# Reading an antibody interface on a YcfA family protein

A phenylalanine on a strand, flanked by a helix and a proline-bearing loop, marks this site on a YcfA family protein from Methylobacterium. The binder is an antibody Fv. All structures and changes in binding come from computer prediction, with nothing measured at the bench.

Target: MAPKQRSRKTRDVLSMLAKDGWFVARKGPGDHVQYKHPTKPGKVTVDGGASEIPTGTLHNIYRQAGWEW

Starting antibody: VH: QVQLVQSGAEVKKPGASVKVSCRASGYTFTNYGLSWVRQAPGQGLEWMGWIFPKNGLTDYSQKLQGRVTMTTDTSTNTVYMELRTLQSDDTAVYYCARQEPVRDEFITSYSMDVWGQGTTVTVSS VL: DVVMTQSPLSLPVTLGQPASISCRSSQSLLLYGRNIGLNWFQQGPGQSPRRLIYKVSNRASGVPDRFSGSGSGTDFTLKISRVEAEDVGVYYCMQYQFGPYTFGGGTKVEIK

A model of the two together, with the target as the first chain:
């Protein structure tokens, strides 16, 4: 069983959020941006200033966005 | 054709509430959010908030937080905006507008592409 | 909140001549180096607003090509290359990049 391959690059996560219809709801402290979705519950927060996202944070983003890990 | 048809004019006293309806047709209601925007006499446009009918997700302007409630009825393709504790400066034309997704590679935002005809709400003693 | 400032507030124009309306934001609307969250609306006398321009420079369906939008960061412009009588009304910019969405104060275009 091959492991899942997930990009930790911030730009790739931003592209996935945009394609999935997540929109910027609020600008948070520093470079943090809060996203919401018109048909999905909850919110996603991303540090837009970091070039890469730590794996634990990426896992939370996937869970919040409703993506398969 | 995409249409948003709003309920008729309302006259209210200070302290009362008003509930304005916005009935959508010509598209799949649950695929689009709706914003509410108001315009006081002789003034510009003020965004009040939005609602996404599929999940009932709302976000309200901070100025109106606590006084405004937006709801939907998907069986009639209708959005409602209720504004409570009315004051004279709530006198305005209230518009609903459909939110269309607008995107590029890294950003999705929602723009108001179709507007209702407006509902005049007058608050006077 | 992002404050949107329009100029001029009133713009008398001669039929067939160009018109230009400025919109400035209190903070940059760039996000990730991108500019997409700016609209222009037109509101004719006694009418509801209609969308003219979205995504800074894209004309909405049915909008004549004499209307164009441009700009980036904090400075945005709506141009009408040749004003026609039907162009009278109030023009608003709106940013929808960051919540809450905010409008400019409006520019009244009228024929002199």
């Amino acid at each position: 069983m091959a492991p899942k391959q997930r990009s930790r690059k911030t730009r790739d996560v931003l592209s996935m959020l945009a394609k999935d219809g997540w929109f910027v709801a609020r600008k948070g402290p520093g470079d943090h941006v809060q996203y919401k979705h018109p048909t999905k519950p909850g919110k996603v927060t991303v540090d837009g200033g970091a070039s890469e996202i730590p794996t634990g944070t990426l896992h939370n983003i996937y869970r919040q966005a409703g993506w398969e890990w | 054709q995409v249409q948003l048809v709003q309920s008729g004019a309302e006259v209210k006293k200070p302290g009362a509430s008003v509930k304005v309806s916005c009935r959508a047709s010509g598209y799949t209601f649950t695929n689009y959010g709706l914003s509410w925007v108001r315009q006081a006499p002789g003034q510009g446009l003020e965004w009040m908030g939005w609602i996404f009918p599929k999940n009932g997700l709302t976000d309200y302007s901070q100025k109106l937080q606590g006084r405004v409630t937006m709801t939907t009825d998907t069986s009639t393709n209708t959005v409602y905006m209720e504004l409570r504790t009315l004051q004279s400066d709530d006198t305005a034309v209230y518009y609903c507008a459909r939110q269309e997704p607008v995107r590029d590679e890294f950003i999705t935002s929602y723009s108001m592409d179709v507007w209702g005809q407006g509902t005049t709400v007058t608050v006077s003693s | 909140d992002v404050v949107m400032t329009q100029s001029p507030l009133s713009l008398p124009v001669t039929l067939g001549q160009p018109a230009s309306i400025s919109c400035r934001s209190s903070q940059s609307l760039l996000l990730y180096g991108r500019n997409i969250g700016l609209n222009w609306f037109q509101q004719g006398p006694g009418q509801s607003p209609r969308r003219l321009i979205y995504k800074v420079s894209n004309r909405a369906s049915g909008v004549p090509d004499r209307f164009s939008g441009s700009g980036s960061g904090t400075d945005f412009t709506l141009k009408i290359s040749r004003v026609e009588a039907e162009d009278v009304g109030v023009y608003y910019c709106m940013q929808y990049q960051f919540g809450p969405y905010t409008f400019g104060g409006g520019t009244k275009v009228e024929i002199k």

H: and L: mark the antibody's heavy and light chains, each numbered sequentially; unprefixed residues belong to the target. Each mutant is built on and compared with the current lead, initially the starting antibody.

## What follows from glycine in place of H:Leu57 and H:Ile107, and serine in place of L:Tyr32?

The mutant underperforms badly in silico and cannot be placed reliably on the target. L:Tyr32, in CDR-L1, lies against Leu14 and Gly48 and hydrogen-bonds to Tyr35, a span probably beyond serine. The other two side chains only graze the target, though glycines may loosen their loops.

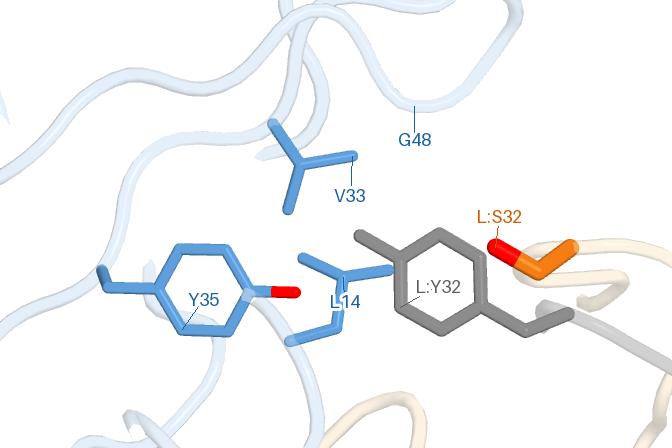
Serine in place of L:Tyr32 near Leu14, Val33, Tyr35 and Gly48, with old side chains gray, new ones orange and target residues blue. Each close-up shows one of several predicted models, with close polar atoms joined by dashes; some don't hold up in repeat predictions, and the text doesn't count them.

## How about aspartate in place of H:Leu57 and tryptophan in place of L:Phe98?

This pair is predicted to bind more tightly and becomes the current lead. In CDR-H2, a leucine that brushed His37 gives way to a salt bridge with Lys36. In CDR-L3, the larger ring keeps Val24 and Lys27 and adds Arg26 and Val33. H:Thr108 also gains a backbone hydrogen bond with Val24. Either mutation could be responsible.

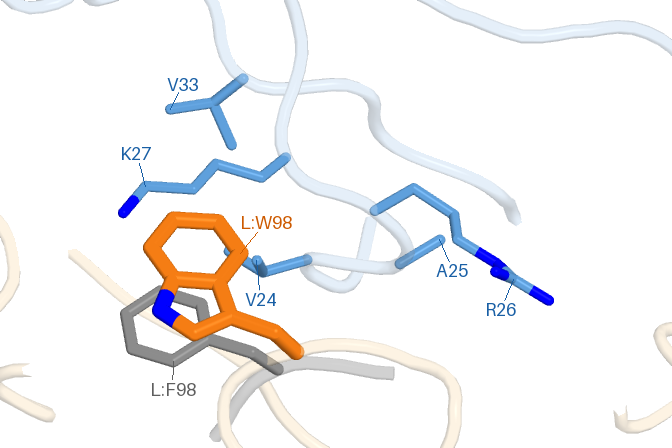
Tryptophan in place of L:Phe98 beside Val24, Arg26, Lys27 and Val33.

## What comes of tyrosine in place of H:Phe106 and isoleucine in place of H:Thr108?

The mutant outperforms the current lead in silico and replaces it. Both positions are in CDR-H3. Tyrosine covers the same helical residues as phenylalanine: Arg11, Leu14 and Ser15. Isoleucine gives up threonine's hydrogen bond to Ala18 but nestles against Ala18, Gly21, Trp22 and Phe23, suggesting that this patch welcomes a nonpolar side chain.

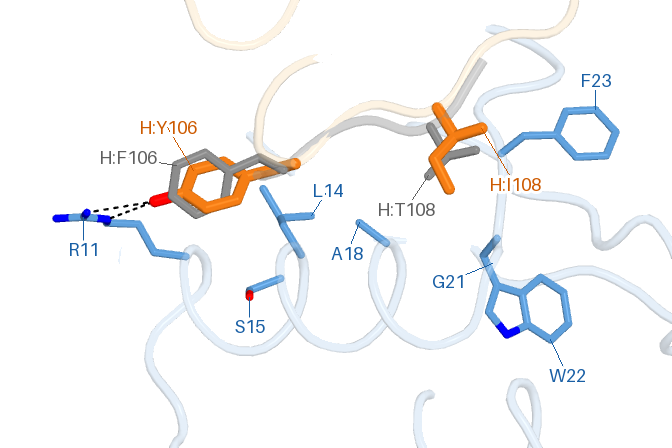
Isoleucine in place of H:Thr108 and tyrosine in place of H:Phe106, with Arg11, Leu14, Ala18 and Phe23.

## What about phenylalanine in place of H:Tyr106 and leucine in place of L:Tyr32?

The combination is computed to be strongly unfavorable. Phenylalanine loses Leu14, while leucine keeps only Leu14, giving up Gly48 and the bond to Tyr35. Earlier leads carried H:Phe106, so suspicion falls more on the leucine.

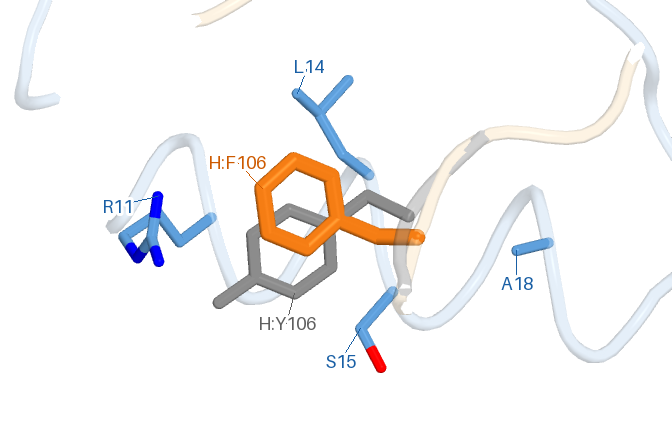
Phenylalanine in place of H:Tyr106 beside Arg11, Leu14, Ser15 and Ala18.

## And proline in place of H:Tyr106 with phenylalanine in place of L:Tyr32?

Predicted binding is weaker. Proline holds Leu14 but lets go of Arg11 and Ser15. Phenylalanine retains tyrosine's packing and adds Val33, yet has no hydroxyl to offer Tyr35. Either loss could matter.

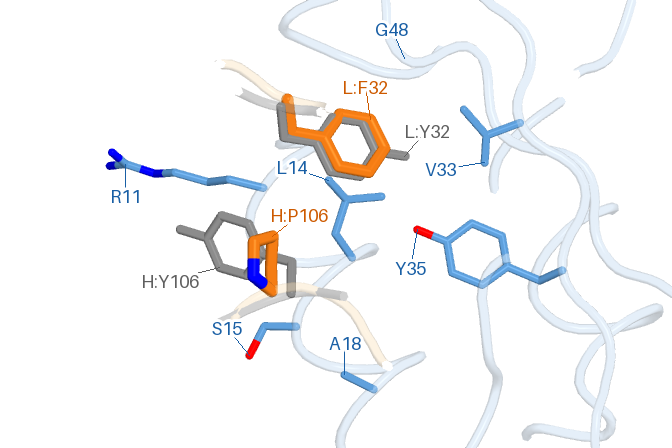
Phenylalanine in place of L:Tyr32 and proline in place of H:Tyr106, with Arg11, Leu14, Ser15 and Tyr35.

## What happens with methionine in place of H:Pro101, leucine in place of H:Tyr110 and glutamate in place of L:Gly99?

The trio is computed to be favorable and is carried forward. Methionine reaches Phe23 and Pro38, where proline had no lasting contact; leucine keeps Phe23 but releases Pro38. Glutamate preserves glycine's backbone hydrogen bond with Ala25 and adds a salt bridge to Arg26. Nonpolar cover and charge pairing plausibly both contribute.

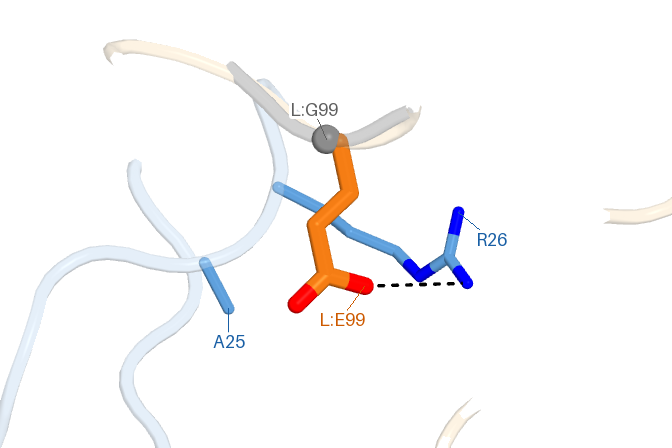
Glutamate in place of L:Gly99 beside Ala25 and Arg26.

## How do asparagine in place of H:Ser109 and arginine in place of L:Gln97 fare?

They underperform severely in silico, leaving no trustworthy model of the complex. The serine has no stable target contact and the glutamine only skims Val24 and Ala25, so lost contacts explain little. Arginine might be repelled by Arg26 and Lys27.

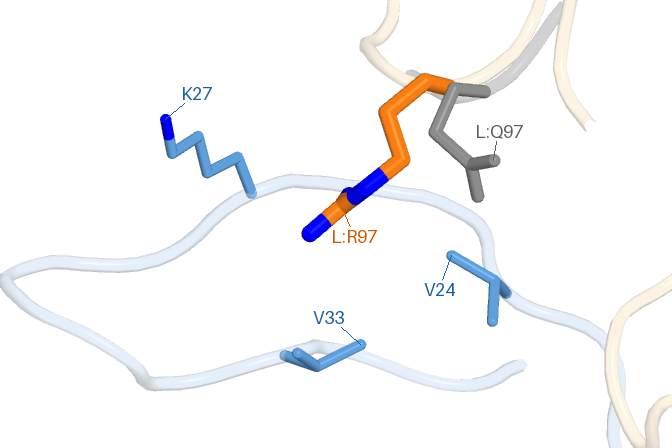
Arginine in place of L:Gln97, overlaid on the current lead's pose, near Val24, Lys27 and Val33.

## What of valine in place of H:Ile108, serine in place of L:Asn58 and phenylalanine in place of L:Trp98?

Predicted binding is essentially unchanged, and the current lead stays. Valine loses Gly21 but keeps Ala18, Phe23 and the backbone bond with Val24. Phenylalanine retreats to Val24 and Lys27, and L:58, in CDR-L2, has no steady contact either way. Somewhat smaller nonpolar side chains seem acceptable at H:108 and L:98.

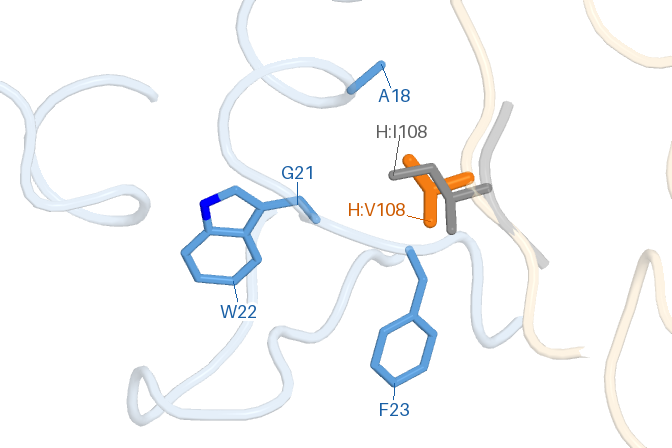
Valine in place of H:Ile108 beside Ala18, Gly21, Trp22 and Phe23.

## Where do methionine in place of L:Leu31 and L:Tyr32, and valine in place of L:Gln97, take the design?

The mutant is predicted to bind far more weakly. L:Met31 still touches Val24, and L:Met32 covers Leu14, Val33 and Gly48 without bonding to Tyr35. Valine gains a backbone hydrogen bond with Lys27, but L:Trp98 slips off Val24 and Arg26. The new contacts apparently cannot offset these losses.

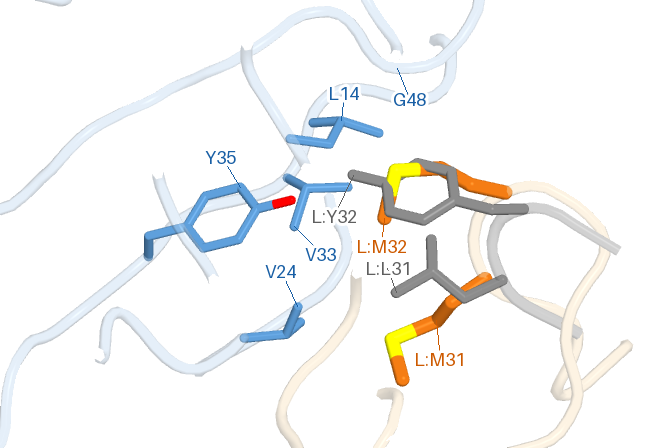
Methionine in place of L:Tyr32 and L:Leu31, with Leu14, Val24, Val33 and Tyr35.

## What results from tryptophan in place of H:Phe52, phenylalanine in place of H:Leu110 and histidine in place of L:Tyr32?

The computed effect is highly unfavorable. Histidine retains tyrosine's contacts, including the Tyr35 bond, so that bond alone guarantees nothing. Phenylalanine adds Pro38, but tryptophan loses Phe23, H:Asn55 leaves Thr39, and Lys36 switches from H:Asp57 to H:Asp59. The bulkier rings may displace CDR-H2.

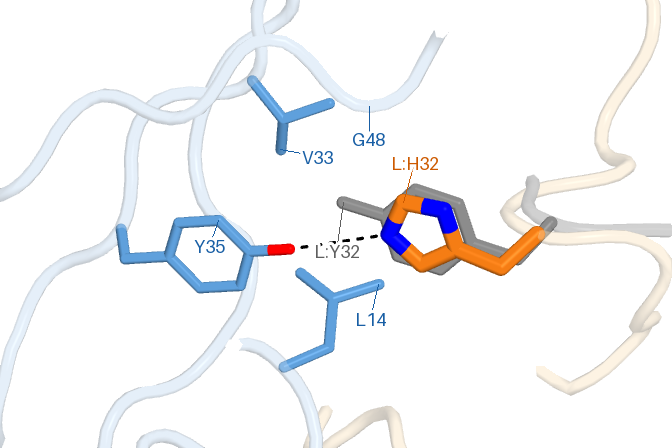
Histidine in place of L:Tyr32 near Leu14, Val33, Tyr35 and Gly48.

## How about valine in place of H:Phe52, threonine in place of H:Asn55 and glutamate in place of H:Arg103?

This mutant underperforms by a wide margin in silico. Valine keeps Pro38 but loses Phe23, as tryptophan did. Threonine rests on Thr39, Lys40 and Pro41 without asparagine's hydrogen bond to the Thr39 backbone, and glutamate drops arginine's bond to the Ala18 backbone. The Lys36 salt bridge also disappears, so no single cause stands out.

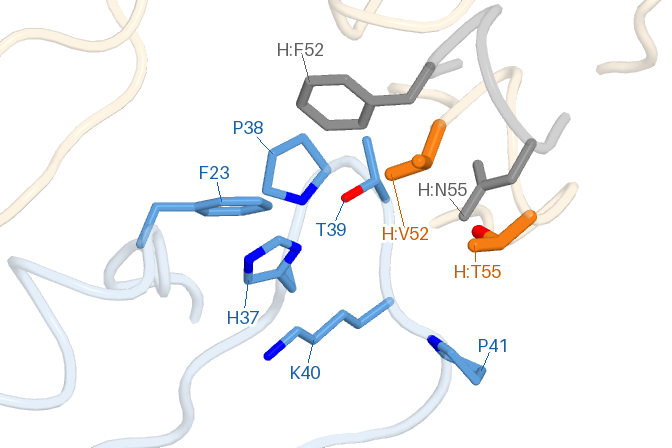
Threonine in place of H:Asn55 and valine in place of H:Phe52, with Phe23, Pro38, Thr39 and Lys40.

## What do serine in place of H:Asn55 and leucine in place of L:Gln97 do?

The pair is about neutral in silico and is not adopted. Serine still touches Thr39 and hydrogen-bonds to the Pro38 backbone instead, suggesting that another small polar group can serve here. Leucine, like glutamine, only grazes Val24 and Ala25.

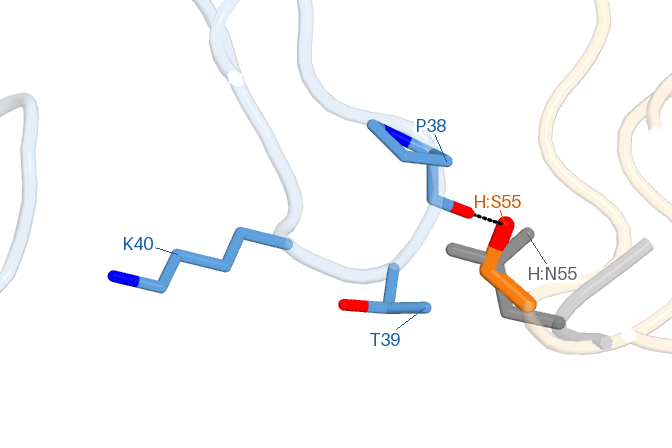
Serine in place of H:Asn55 beside Pro38, Thr39 and Lys40.

## What about phenylalanine in place of H:Tyr106 and L:Leu31, with tyrosine in place of H:Ser109?

Weaker binding is predicted. H:Phe106 keeps tyrosine's helix contacts, and H:Tyr109 gains Val24. L:Phe31 leaves Val24 for Leu14 and Val33, while its neighbor L:Tyr32 loses the Tyr35 bond, perhaps through crowding.

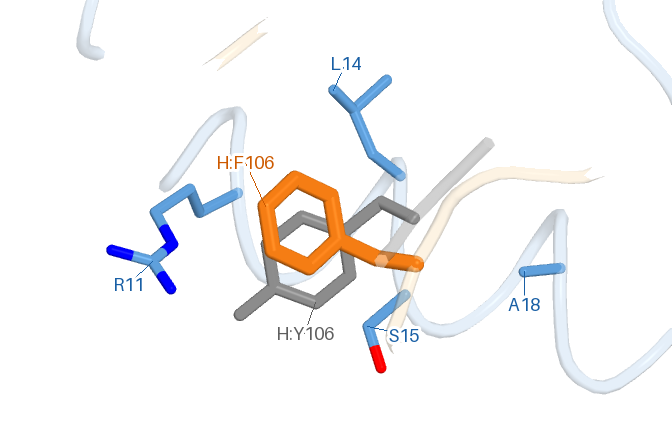
Phenylalanine in place of H:Tyr106 near Arg11, Leu14, Ser15 and Ala18.

## What follows from phenylalanine in place of H:Tyr106, asparagine in place of H:Ile107 and alanine in place of H:Leu110?

The set is computed to be very unfavorable, and no dependable binding arrangement emerges. Alanine is probably too short to cover Phe23 as leucine does. H:Ile107 only brushes Val24 but may support the shape of CDR-H3.

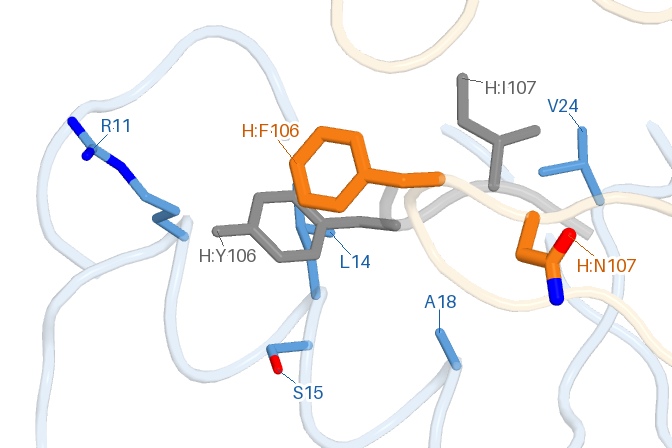
Phenylalanine in place of H:Tyr106 and asparagine in place of H:Ile107, overlaid on the current lead's pose, with Arg11, Leu14, Ala18 and Val24.

## And phenylalanine in place of H:Asn55 with glutamine in place of L:Trp98?

The mutant underperforms in silico. Phenylalanine lies along Thr39, Lys40 and Pro41 without a hydrogen bond, and glutamine keeps only Lys27. The Lys36 salt bridge and L:Glu99's backbone bond with Ala25 also vanish. Each position seems to have lost the chemistry that suits it.

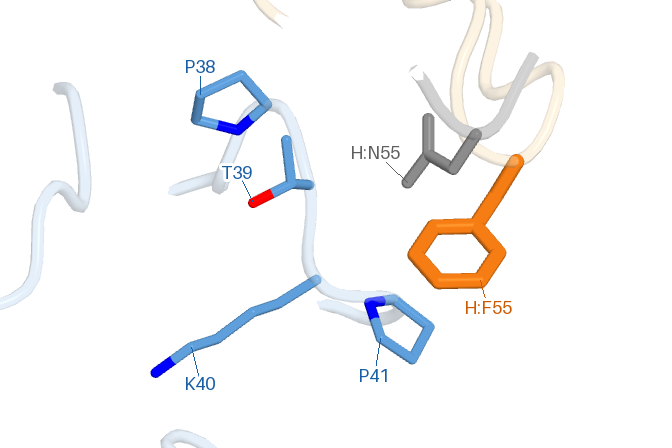
Phenylalanine in place of H:Asn55 beside Pro38, Thr39, Lys40 and Pro41.

## What does this target want from a binder?

The best design carries H:Asp57, H:Met101, H:Tyr106, H:Ile108, H:Leu110, L:Trp98 and L:Glu99. It is predicted to bind far more tightly than the start, with a confidently modelled interface.

Final antibody: VH: QVQLVQSGAEVKKPGASVKVSCRASGYTFTNYGLSWVRQAPGQGLEWMGWIFPKNGDTDYSQKLQGRVTMTTDTSTNTVYMELRTLQSDDTAVYYCARQEMVRDEYIISLSMDVWGQGTTVTVSS VL: DVVMTQSPLSLPVTLGQPASISCRSSQSLLLYGRNIGLNWFQQGPGQSPRRLIYKVSNRASGVPDRFSGSGSGTDFTLKISRVEAEDVGVYYCMQYQWEPYTFGGGTKVEIK

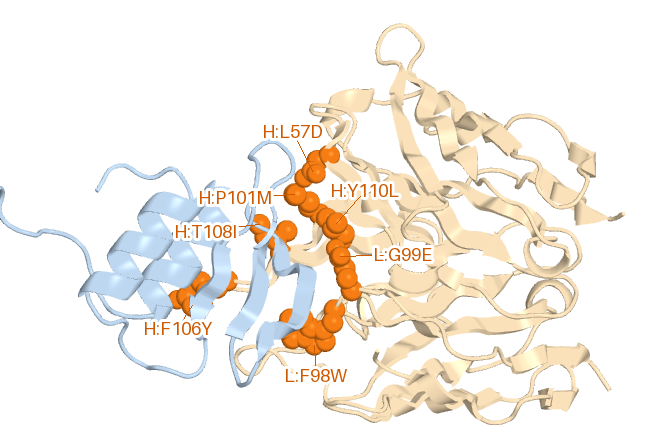
The final complex, with the target pale blue, the antibody pale orange and side chains that differ from the start as orange spheres.

Because the mutations came in groups, single-position preferences remain inferences. The predictions favor nonpolar cover for Phe23, supplied by H:Trp50, H:Phe52, H:Met101, H:Leu110 and isoleucine or valine at H:108. They favor aromatic rings at H:106 against the helix and L:98 against the strands, with tyrosine kept at L:32 between Leu14 and Tyr35.

The modelled polar contacts call for acidic side chains at H:57, facing Lys36, and at H:59 and L:99, facing Arg26. Asparagine or serine suits H:55, and backbone hydrogen bonds run from H:108 to Val24 and from L:99 to Ala25.

The predictions caution against replacing L:Tyr32, L:Leu31 or H:Phe52, putting a polar residue at L:98 or arginine at L:97, and shrinking H:110 to alanine. Even the lightly engaged H:Ile107 and H:Ser109 merit care, since every mutant that altered them underperforms in silico.